The target was an acyl-CoA thioesterase from Kineosporia.

Target sequence: MRDDGRVPRHRELVPLRWSDSDVYGHVNNVIILRLLEEARVAALREDFLEETPSADGTALLVARQEIEYLAPLISRPEPVAIDLWVTRIGASDFELGYEVLDESQGLIYARAETTLFTFDRKAQAPRRLREKERRMLNDLAGEPIRWRRRREKTVAS

Starting minibinder sequence: RLINLDPAVVALDVLGPPDVVRVTSEFDPRNARKGELTYYVRIELRSGQEYDVTVLVDIDRGEIISVEVRPVQ

Computed backbone of the complex, before any changes:
Amino acid sequence: MRDDGRVPRHRELVPLRWSDSDVYGHVNNVIILRLLEEARVAALREDFLEETPSADGTALLVARQEIEYLAPLISRPEPVAIDLWVTRIGASDFELGYEVLDESQGLIYARAETTLFTFDRKAQAPRRLREKERRMLNDLAGEPIRWRRRREKTVAS
Amino acid sequence: RLINLDPAVVALDVLGPPDVVRVTSEFDPRNARKGELTYYVRIELRSGQEYDVTVLVDIDRGEIISVEVRPVQ
Repeated sequence: MRDDGRVPRHRELVPLRWSDSDVYGHVNNVIILRLLEEARVAALREDFLEETPSADGTALLVARQEIEYLAPLISRPEPVAIDLWVTRIGASDFELGYEVLDESQGLIYARAETTLFTFDRKAQAPRRLREKERRMLNDLAGEPIRWRRRREKTVAS
Repeated sequence: RLINLDPAVVALDVLGPPDVVRVTSEFDPRNARKGELTYYVRIELRSGQEYDVTVLVDIDRGEIISVEVRPVQ
């Protein structure tokens, strides 16, 4: 099949816990949001979120989040894949796109978008993205999310 | 211990609906106060019913101050 419009994406493999699912084996929708956070932290740790206290006190805060749930995720021993990319870069914020998927089955469980902004914890105020941070985000750039549930202005194929 | 500060998670826990198809959350900069954030969460069910949930968060303590749920007409 065509590979049009697909940008190489950063992929995180996120483990599932049996306690993350209900008695029928479905991973709760609230847990999907936690998996996105785990993927985001893993992808951005070295550039924004260091394990030791940051010398500059930088934090990333969520300004906005949107998620659509497309198929039930059934608990399993294997990790779930989360593709993550940058959909927009602003002066002090950026947006990440996500797909939660099973590559072996061609399934997409959820699509999401998160707007994050850089916050200086010492100054207790937002700060602008630095050039190094902007370059890293540009390396992860990709196409906007194609929401299944937003049909108002879809581009004709 | 880190407290979960995801307002969408808080809203879903309080509301508890089984057939959620979409969630959005965002903080309202017009209502921002020092050390506190107000988030508006919209939850959409498969039936088409929607809920607005207002979540007030204490950033310094990592705590939820209040949660208010309203159905959308």

All structures and all effects on binding described here came from computational prediction, not from laboratory measurement.

The first mutant carried P18D, at a binder loop proline that had no steady contact with the target. Its complex was predicted to be tighter than that of the starting design, and it became the incumbent. Asp18 only grazed target Asn29, while binder Arg22 lost its packing against target Glu66 and binder Arg46 approached the like charge of target Arg149. These contacts did not explain the gain.

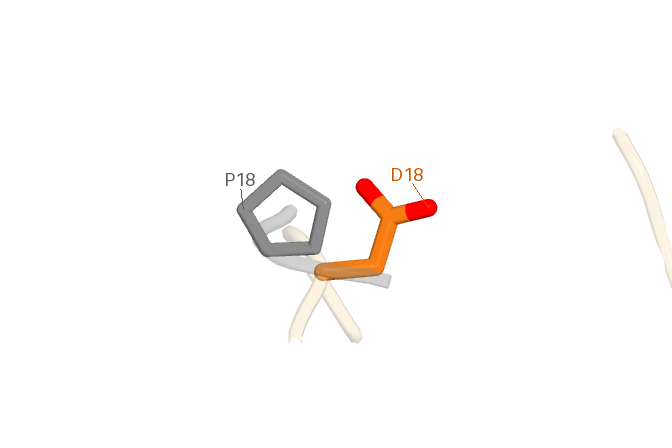
P18D, with no target residue near enough to draw; close-ups show the old side chain in gray, the new one in orange and target residues in blue. Here and below, any dashes link polar atoms that lie close in one sampled model; only those that persist from model to model count as bonds in the text.

L12V and E26W were introduced together. Leu12, in the binder's first helix, had rested against target Val30, and Glu26, in its first strand, against target Arg64. The pair appeared to hurt predicted binding and was discarded. Both new residues kept those partners. A shorter aliphatic side chain at position 12 or the loss of an acid beside Arg64 could have been responsible.

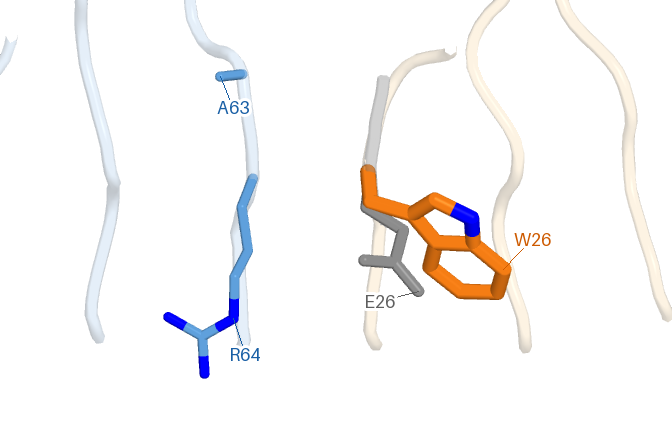
E26W with target Ala63 and Arg64.

V23A shortened a first-strand valine that both packed against target Ile67 and formed a backbone hydrogen bond with it. This binder was computed to bind more weakly than the incumbent. Ala23 retained the hydrogen bond but not the packing, suggesting that a methyl group was too small to cover the hydrophobic surface beside the paired strands.

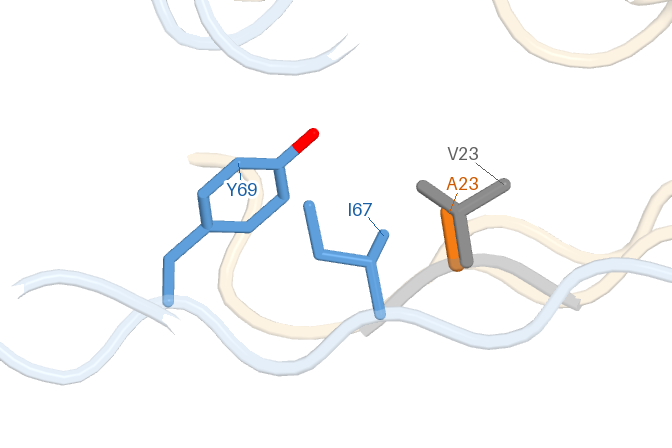
V23A with target Ile67 and Tyr69.

T24L replaced the next strand residue, which lay against target Glu66. The variant gained predicted affinity and became the incumbent. Leu24 contacted target Arg64 as well as Glu66. Both of these charged side chains have aliphatic stems, which the longer, nonpolar leucine probably covered better than threonine had.

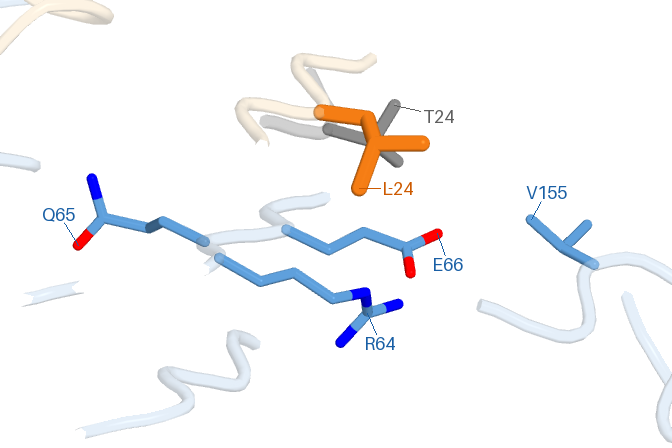
T24L with target Arg64, Gln65, Glu66 and Val155.

S25T added a methyl group to a strand serine whose backbone was hydrogen-bonded to that of target Gln65. The modelled complex was less tight than the incumbent's. The hydrogen bond persisted, and contacts were even added, including salt bridges from binder Arg22 and Glu26 to target Glu68 and Arg64, respectively. The contacts thus gave no reason for the loss, although a branched side chain may have fitted poorly here.

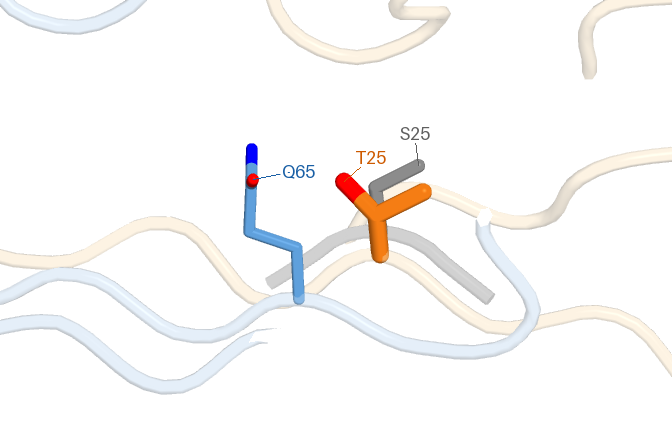
S25T with target Gln65.

V23R placed a long, charged side chain where valine had packed against target Ile67. It appeared to hurt predicted binding severely. Arg23 kept the backbone bond but lay against target Leu33, and the binder shifted on the target. Binder Val9 lost Leu33, Phe27 lost target Phe117, and Tyr39 lost its hydrogen bond to the target Val62 backbone. The hydrophobic site apparently could not accommodate arginine without disturbing the wider interface.

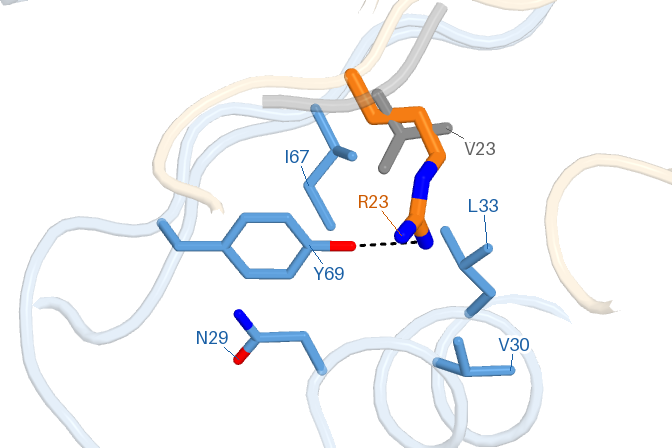
V23R with target Asn29, Val30, Leu33, Ile67 and Tyr69.

L2I and V23I altered a loop leucine with no steady target contact and, again, the valine beside target Ile67. The double mutant was predicted to bind more weakly than the incumbent. Ile2 brushed target Arg121, and Ile23 reached target Tyr69 while keeping both interactions with Ile67. Neither substitution was isolated, but the result was consistent with a site at position 23 closely matched to valine.

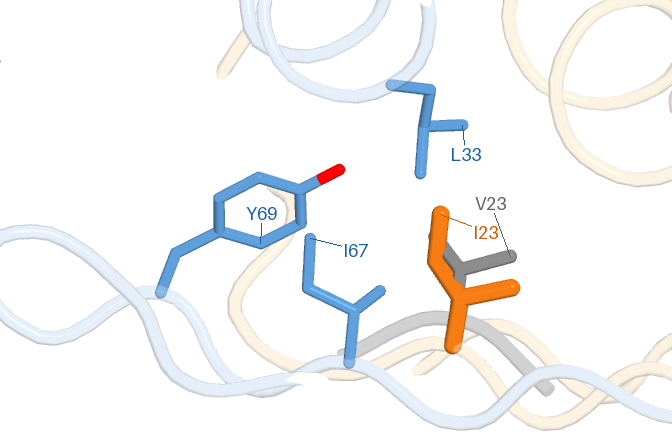
V23I with target Leu33, Ile67 and Tyr69.

S25F and E26M replaced adjacent strand residues, the serine paired with target Gln65 and the glutamate lying against target Arg64. The variant lost a great deal of predicted affinity. Phe25 contacted target Val62, Arg64 and Gln65, whereas Met26 made only marginal contact. Binder Val9 lost target Val30, and the Tyr39 hydrogen bond disappeared. The ring may have wedged the surfaces apart, though removal of the acid could also have contributed.

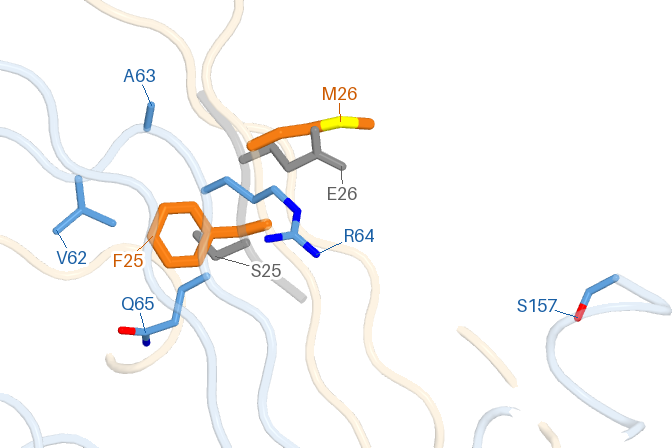
S25F and E26M with target Val62, Ala63, Arg64, Gln65 and Ser157.

S25V changed only the serine paired with target Gln65. The predicted complex was far less tight than the incumbent's. Val25 kept the backbone bond and pressed against Gln65, but binder Val9 lost target Val30 and Glu26 lost target Arg64. Threonine, valine and phenylalanine are all bulkier than serine, so limited space was a plausible common cause. The steeper loss with valine than with threonine hinted that the hydroxyl also mattered.

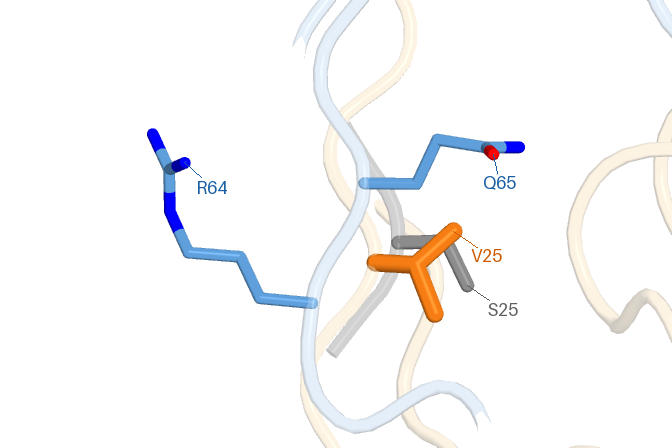
S25V with target Arg64 and Gln65.

F27L was combined with D60N. Phe27, in the first strand, had shared a backbone hydrogen bond with target Ala63 and packed against Ala63 and Phe117; loop residue Asp60 had only skimmed target Gln124. The pair seemed to help predicted binding, and both substitutions were carried forward. Leu27 and Asn60 kept the same contacts, leaving the gain unexplained, but an aromatic ring was evidently not required at position 27.

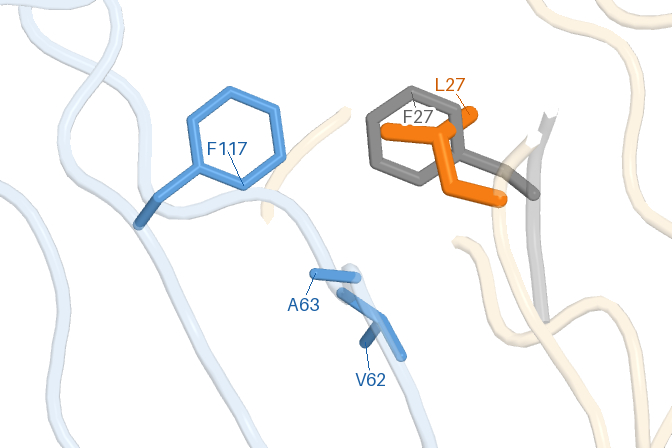
F27L with target Val62, Ala63 and Phe117.

L27M then exchanged the leucine resting on target Ala63 and Phe117. This binder was computed to bind about as strongly as the incumbent, and leucine was retained. Met27 reproduced both the packing and the backbone bond, suggesting that this patch discriminated little between aliphatic side chains of similar size.

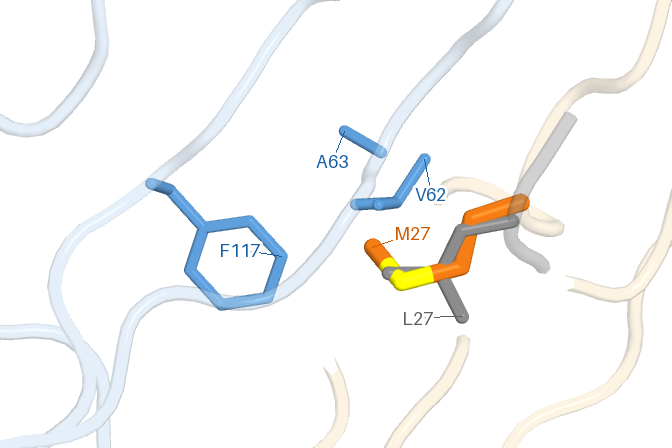
L27M with target Val62, Ala63 and Phe117.

R22K and E26Y were both in the first strand. Arg22 had only light contact with target Glu66, Ile67 and Tyr69, whereas Glu26 by now formed a salt bridge with target Arg64. The variant lost predicted affinity. Lys22 gained a salt bridge to Glu66, while Tyr26 lay against Arg64 without pairing with its charge. The lost bridge may have outweighed the new one, but the two effects were not separated.

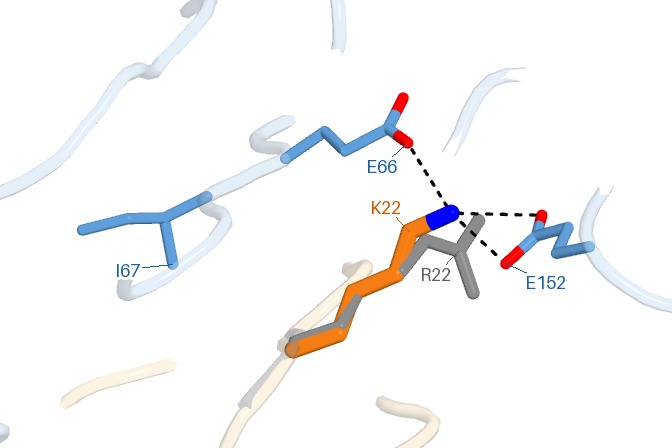
R22K with target Glu66, Ile67 and Glu152.

L12Y enlarged the helix leucine that lay against target Val30. The complex was predicted to be much less tight than the incumbent's. Tyr12 still contacted Val30, but binder Val20 lost its packing with target Tyr69. The rigid ring may have crowded this part of the interface, which, considering the earlier Val12 double mutant as well, seemed best suited to leucine.

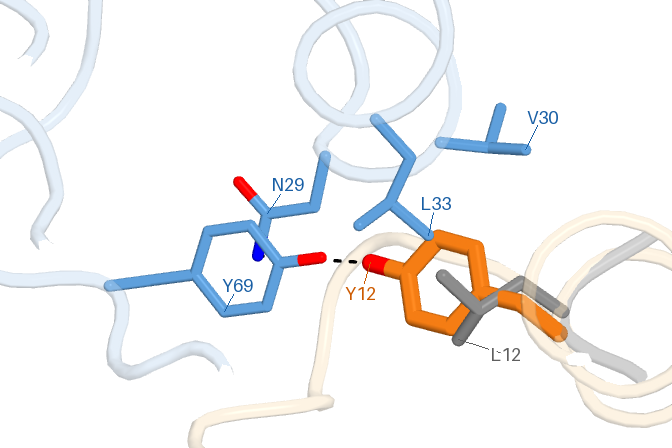
L12Y with target Asn29, Val30, Leu33 and Tyr69.

I3R replaced an isoleucine in the binder's N-terminal loop that had packed against target Ala59. The substitution appeared to help predicted binding and was kept. Arg3 no longer contacted Ala59 and came just within reach of target Glu37. Attraction between opposite charges may have contributed, although no salt bridge was seen.

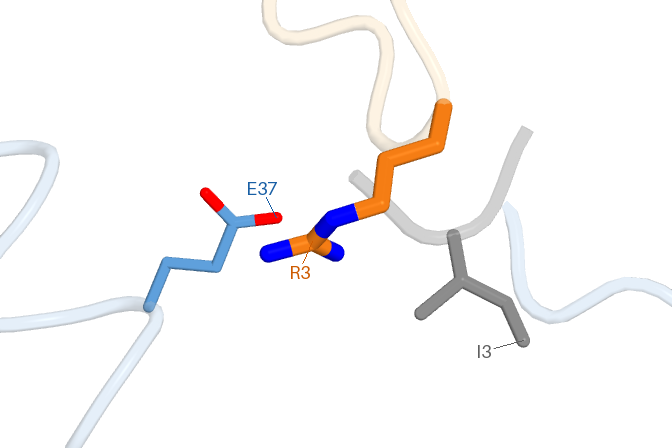
I3R with target Glu37, the old binder being superimposed on the new pose.

E26Y was next paired with Y39W. Glu26 had formed the salt bridge to target Arg64, and Tyr39, in the second strand, had both packed against target Val62 and hydrogen-bonded to its backbone. This binder was computed to bind far more weakly than the incumbent. Tyr26 retained only packing with Arg64, and Trp39, lacking a hydroxyl, made just a glancing contact with Val62. Losing both polar interactions probably outweighed a new contact between binder Leu2 and target Leu61.

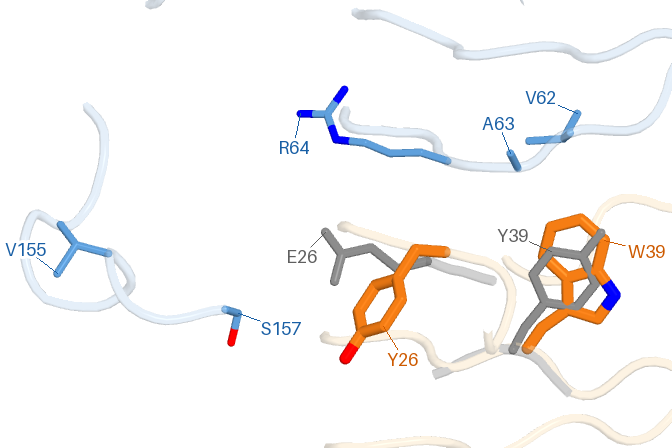
E26Y and Y39W with target Val62, Ala63, Arg64, Val155 and Ser157.

D13S and L27G changed a helix aspartate in faint contact with target Val30 and Arg34, and the strand leucine that covered target Ala63 and Phe117. The variant gained predicted affinity and became the incumbent. Ser13 grazed only Val30, and Gly27 kept the backbone bond to Ala63. Binder Leu24 lost target Arg64, but loop residue Pro29 settled onto target Leu61, Ala63 and Phe117. Glycine may have supplied the space or flexibility for proline to take over this hydrophobic patch, although a contribution from D13S could not be excluded.

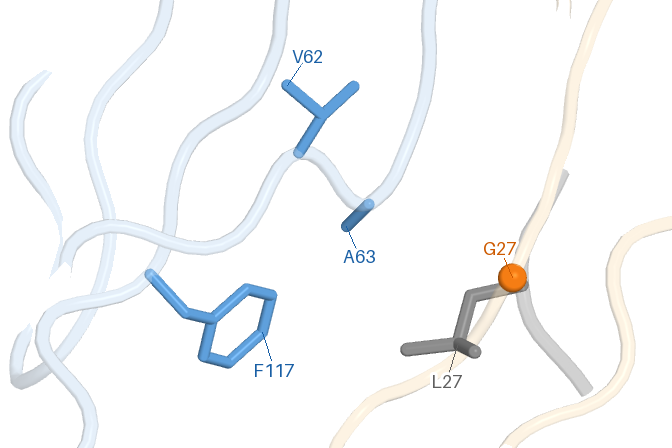
L27G with target Val62, Ala63 and Phe117.

R1K altered the binder's N-terminal residue, which had formed a salt bridge with target Glu46. The modelled complex was about as tight as the incumbent's, and arginine was retained. Lys1 had no steady target contact, while binder Val21 gained packing against target Arg149. A salt bridge at a presumably mobile chain end may have been worth little.

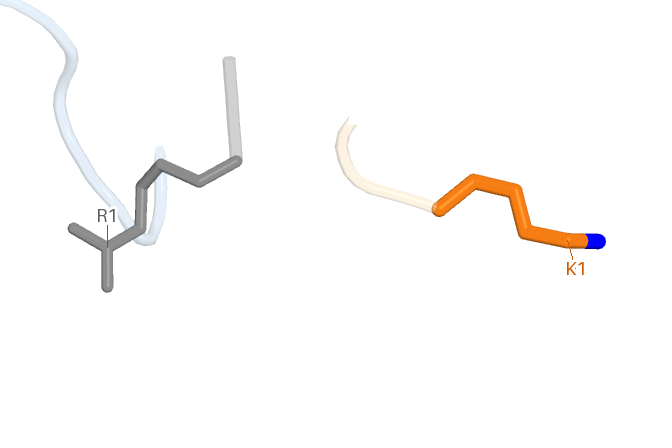
R1K, with the old binder superimposed on the new pose and no target residue near enough to draw.

V9D introduced an acid at the helix position that packed against target Leu33. It appeared to hurt predicted binding. Asp9 formed a salt bridge with target Arg34 but gave up Leu33; binder Val23 also lost its packing with target Ile67, and Asn60 its backbone hydrogen bond to target Arg121. The new charge pair apparently did not compensate for the lost hydrophobic contact.

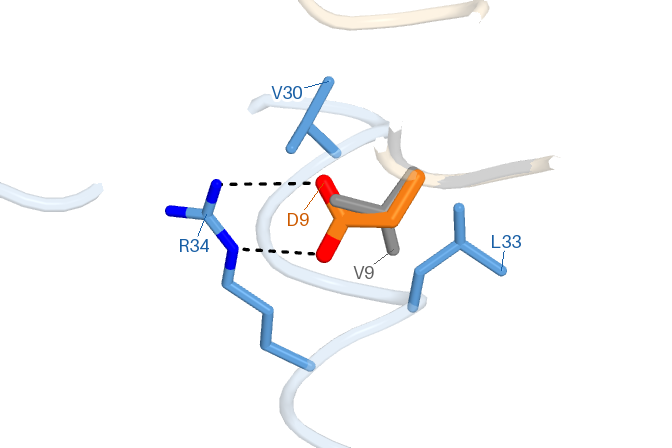
V9D with target Val30, Leu33 and Arg34.

N4E was combined with R22A. Loop residue Asn4 had hydrogen-bonded to target Arg40 and the Leu60 backbone and packed against Val62, while Arg22 only skirted target residues Glu66 to Tyr69. The variant roughly kept the incumbent's predicted affinity and was not adopted. Glu4 formed a salt bridge with Arg40 and a backbone hydrogen bond with target Glu37, but also lay near the like charge of Glu37. Ala22 remained peripheral, and binder Asn60 lost its bond to target Arg121. Gains and losses may have cancelled.

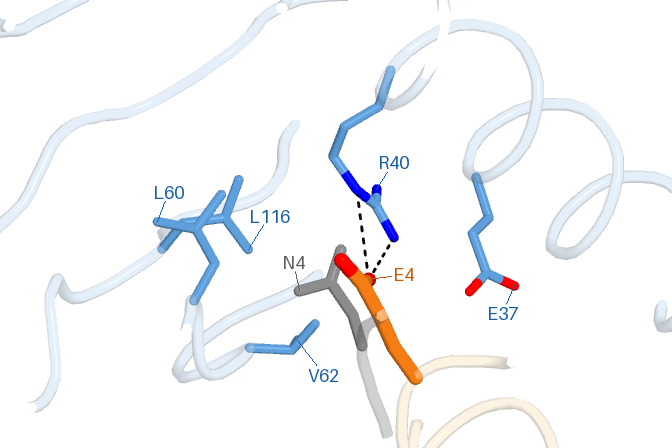
N4E with target Glu37, Arg40, Leu60, Val62 and Leu116.

The best design overall carried I3R, D13S, P18D, T24L, F27G (by way of leucine) and D60N. It was predicted to bind far better than the starting design, with a confidently modelled interface.

Final sequence: RLRNLDPAVVALSVLGPDDVVRVLSEGDPRNARKGELTYYVRIELRSGQEYDVTVLVDINRGEIISVEVRPVQ

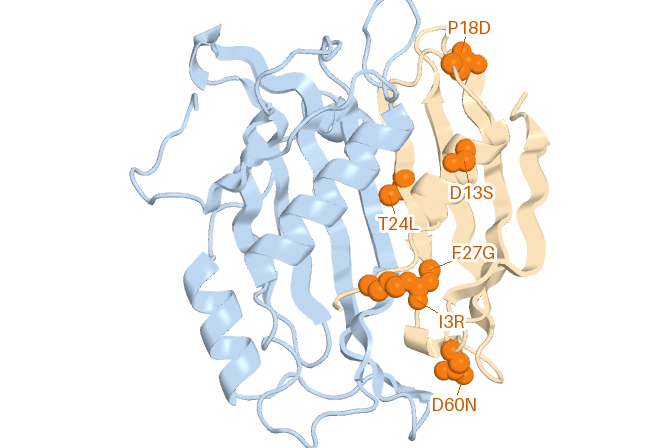
The final complex, with the target in pale blue, the binder in pale orange and side chains differing from the start as orange spheres.

The predictions favored a binder that paired its first strand with the target's, through backbone hydrogen bonds from Val21, Val23, Ser25 and Gly27 to target Tyr69, Ile67, Gln65 and Ala63, respectively. Along this strand they preferred valine at position 23, leucine at 24 and the small serine at 25. An acid at 26, facing target Arg64, also seemed preferred, although it was never replaced alone. Position 27 needed no side chain when binder Pro29 covered target Leu61, Ala63, Phe117 and Phe119.

Beyond the strand, the predictions favored aliphatic Val9 and Leu12 against target Leu33 and Val30, and probably Tyr39 for its hydrogen bond to the target Val62 backbone. Arginine was preferred to isoleucine at position 3, near target Glu37, while binder Asn4, Asp6 and Asn60 supplied further hydrogen bonds. Positions 1, 4 and 22 appeared tolerant of the substitutions tried. The predictions disfavored added bulk at 12 or 25, shrinking or enlarging Val23, and charge at the hydrophobic positions 9 and 23, even when it brought a new salt bridge.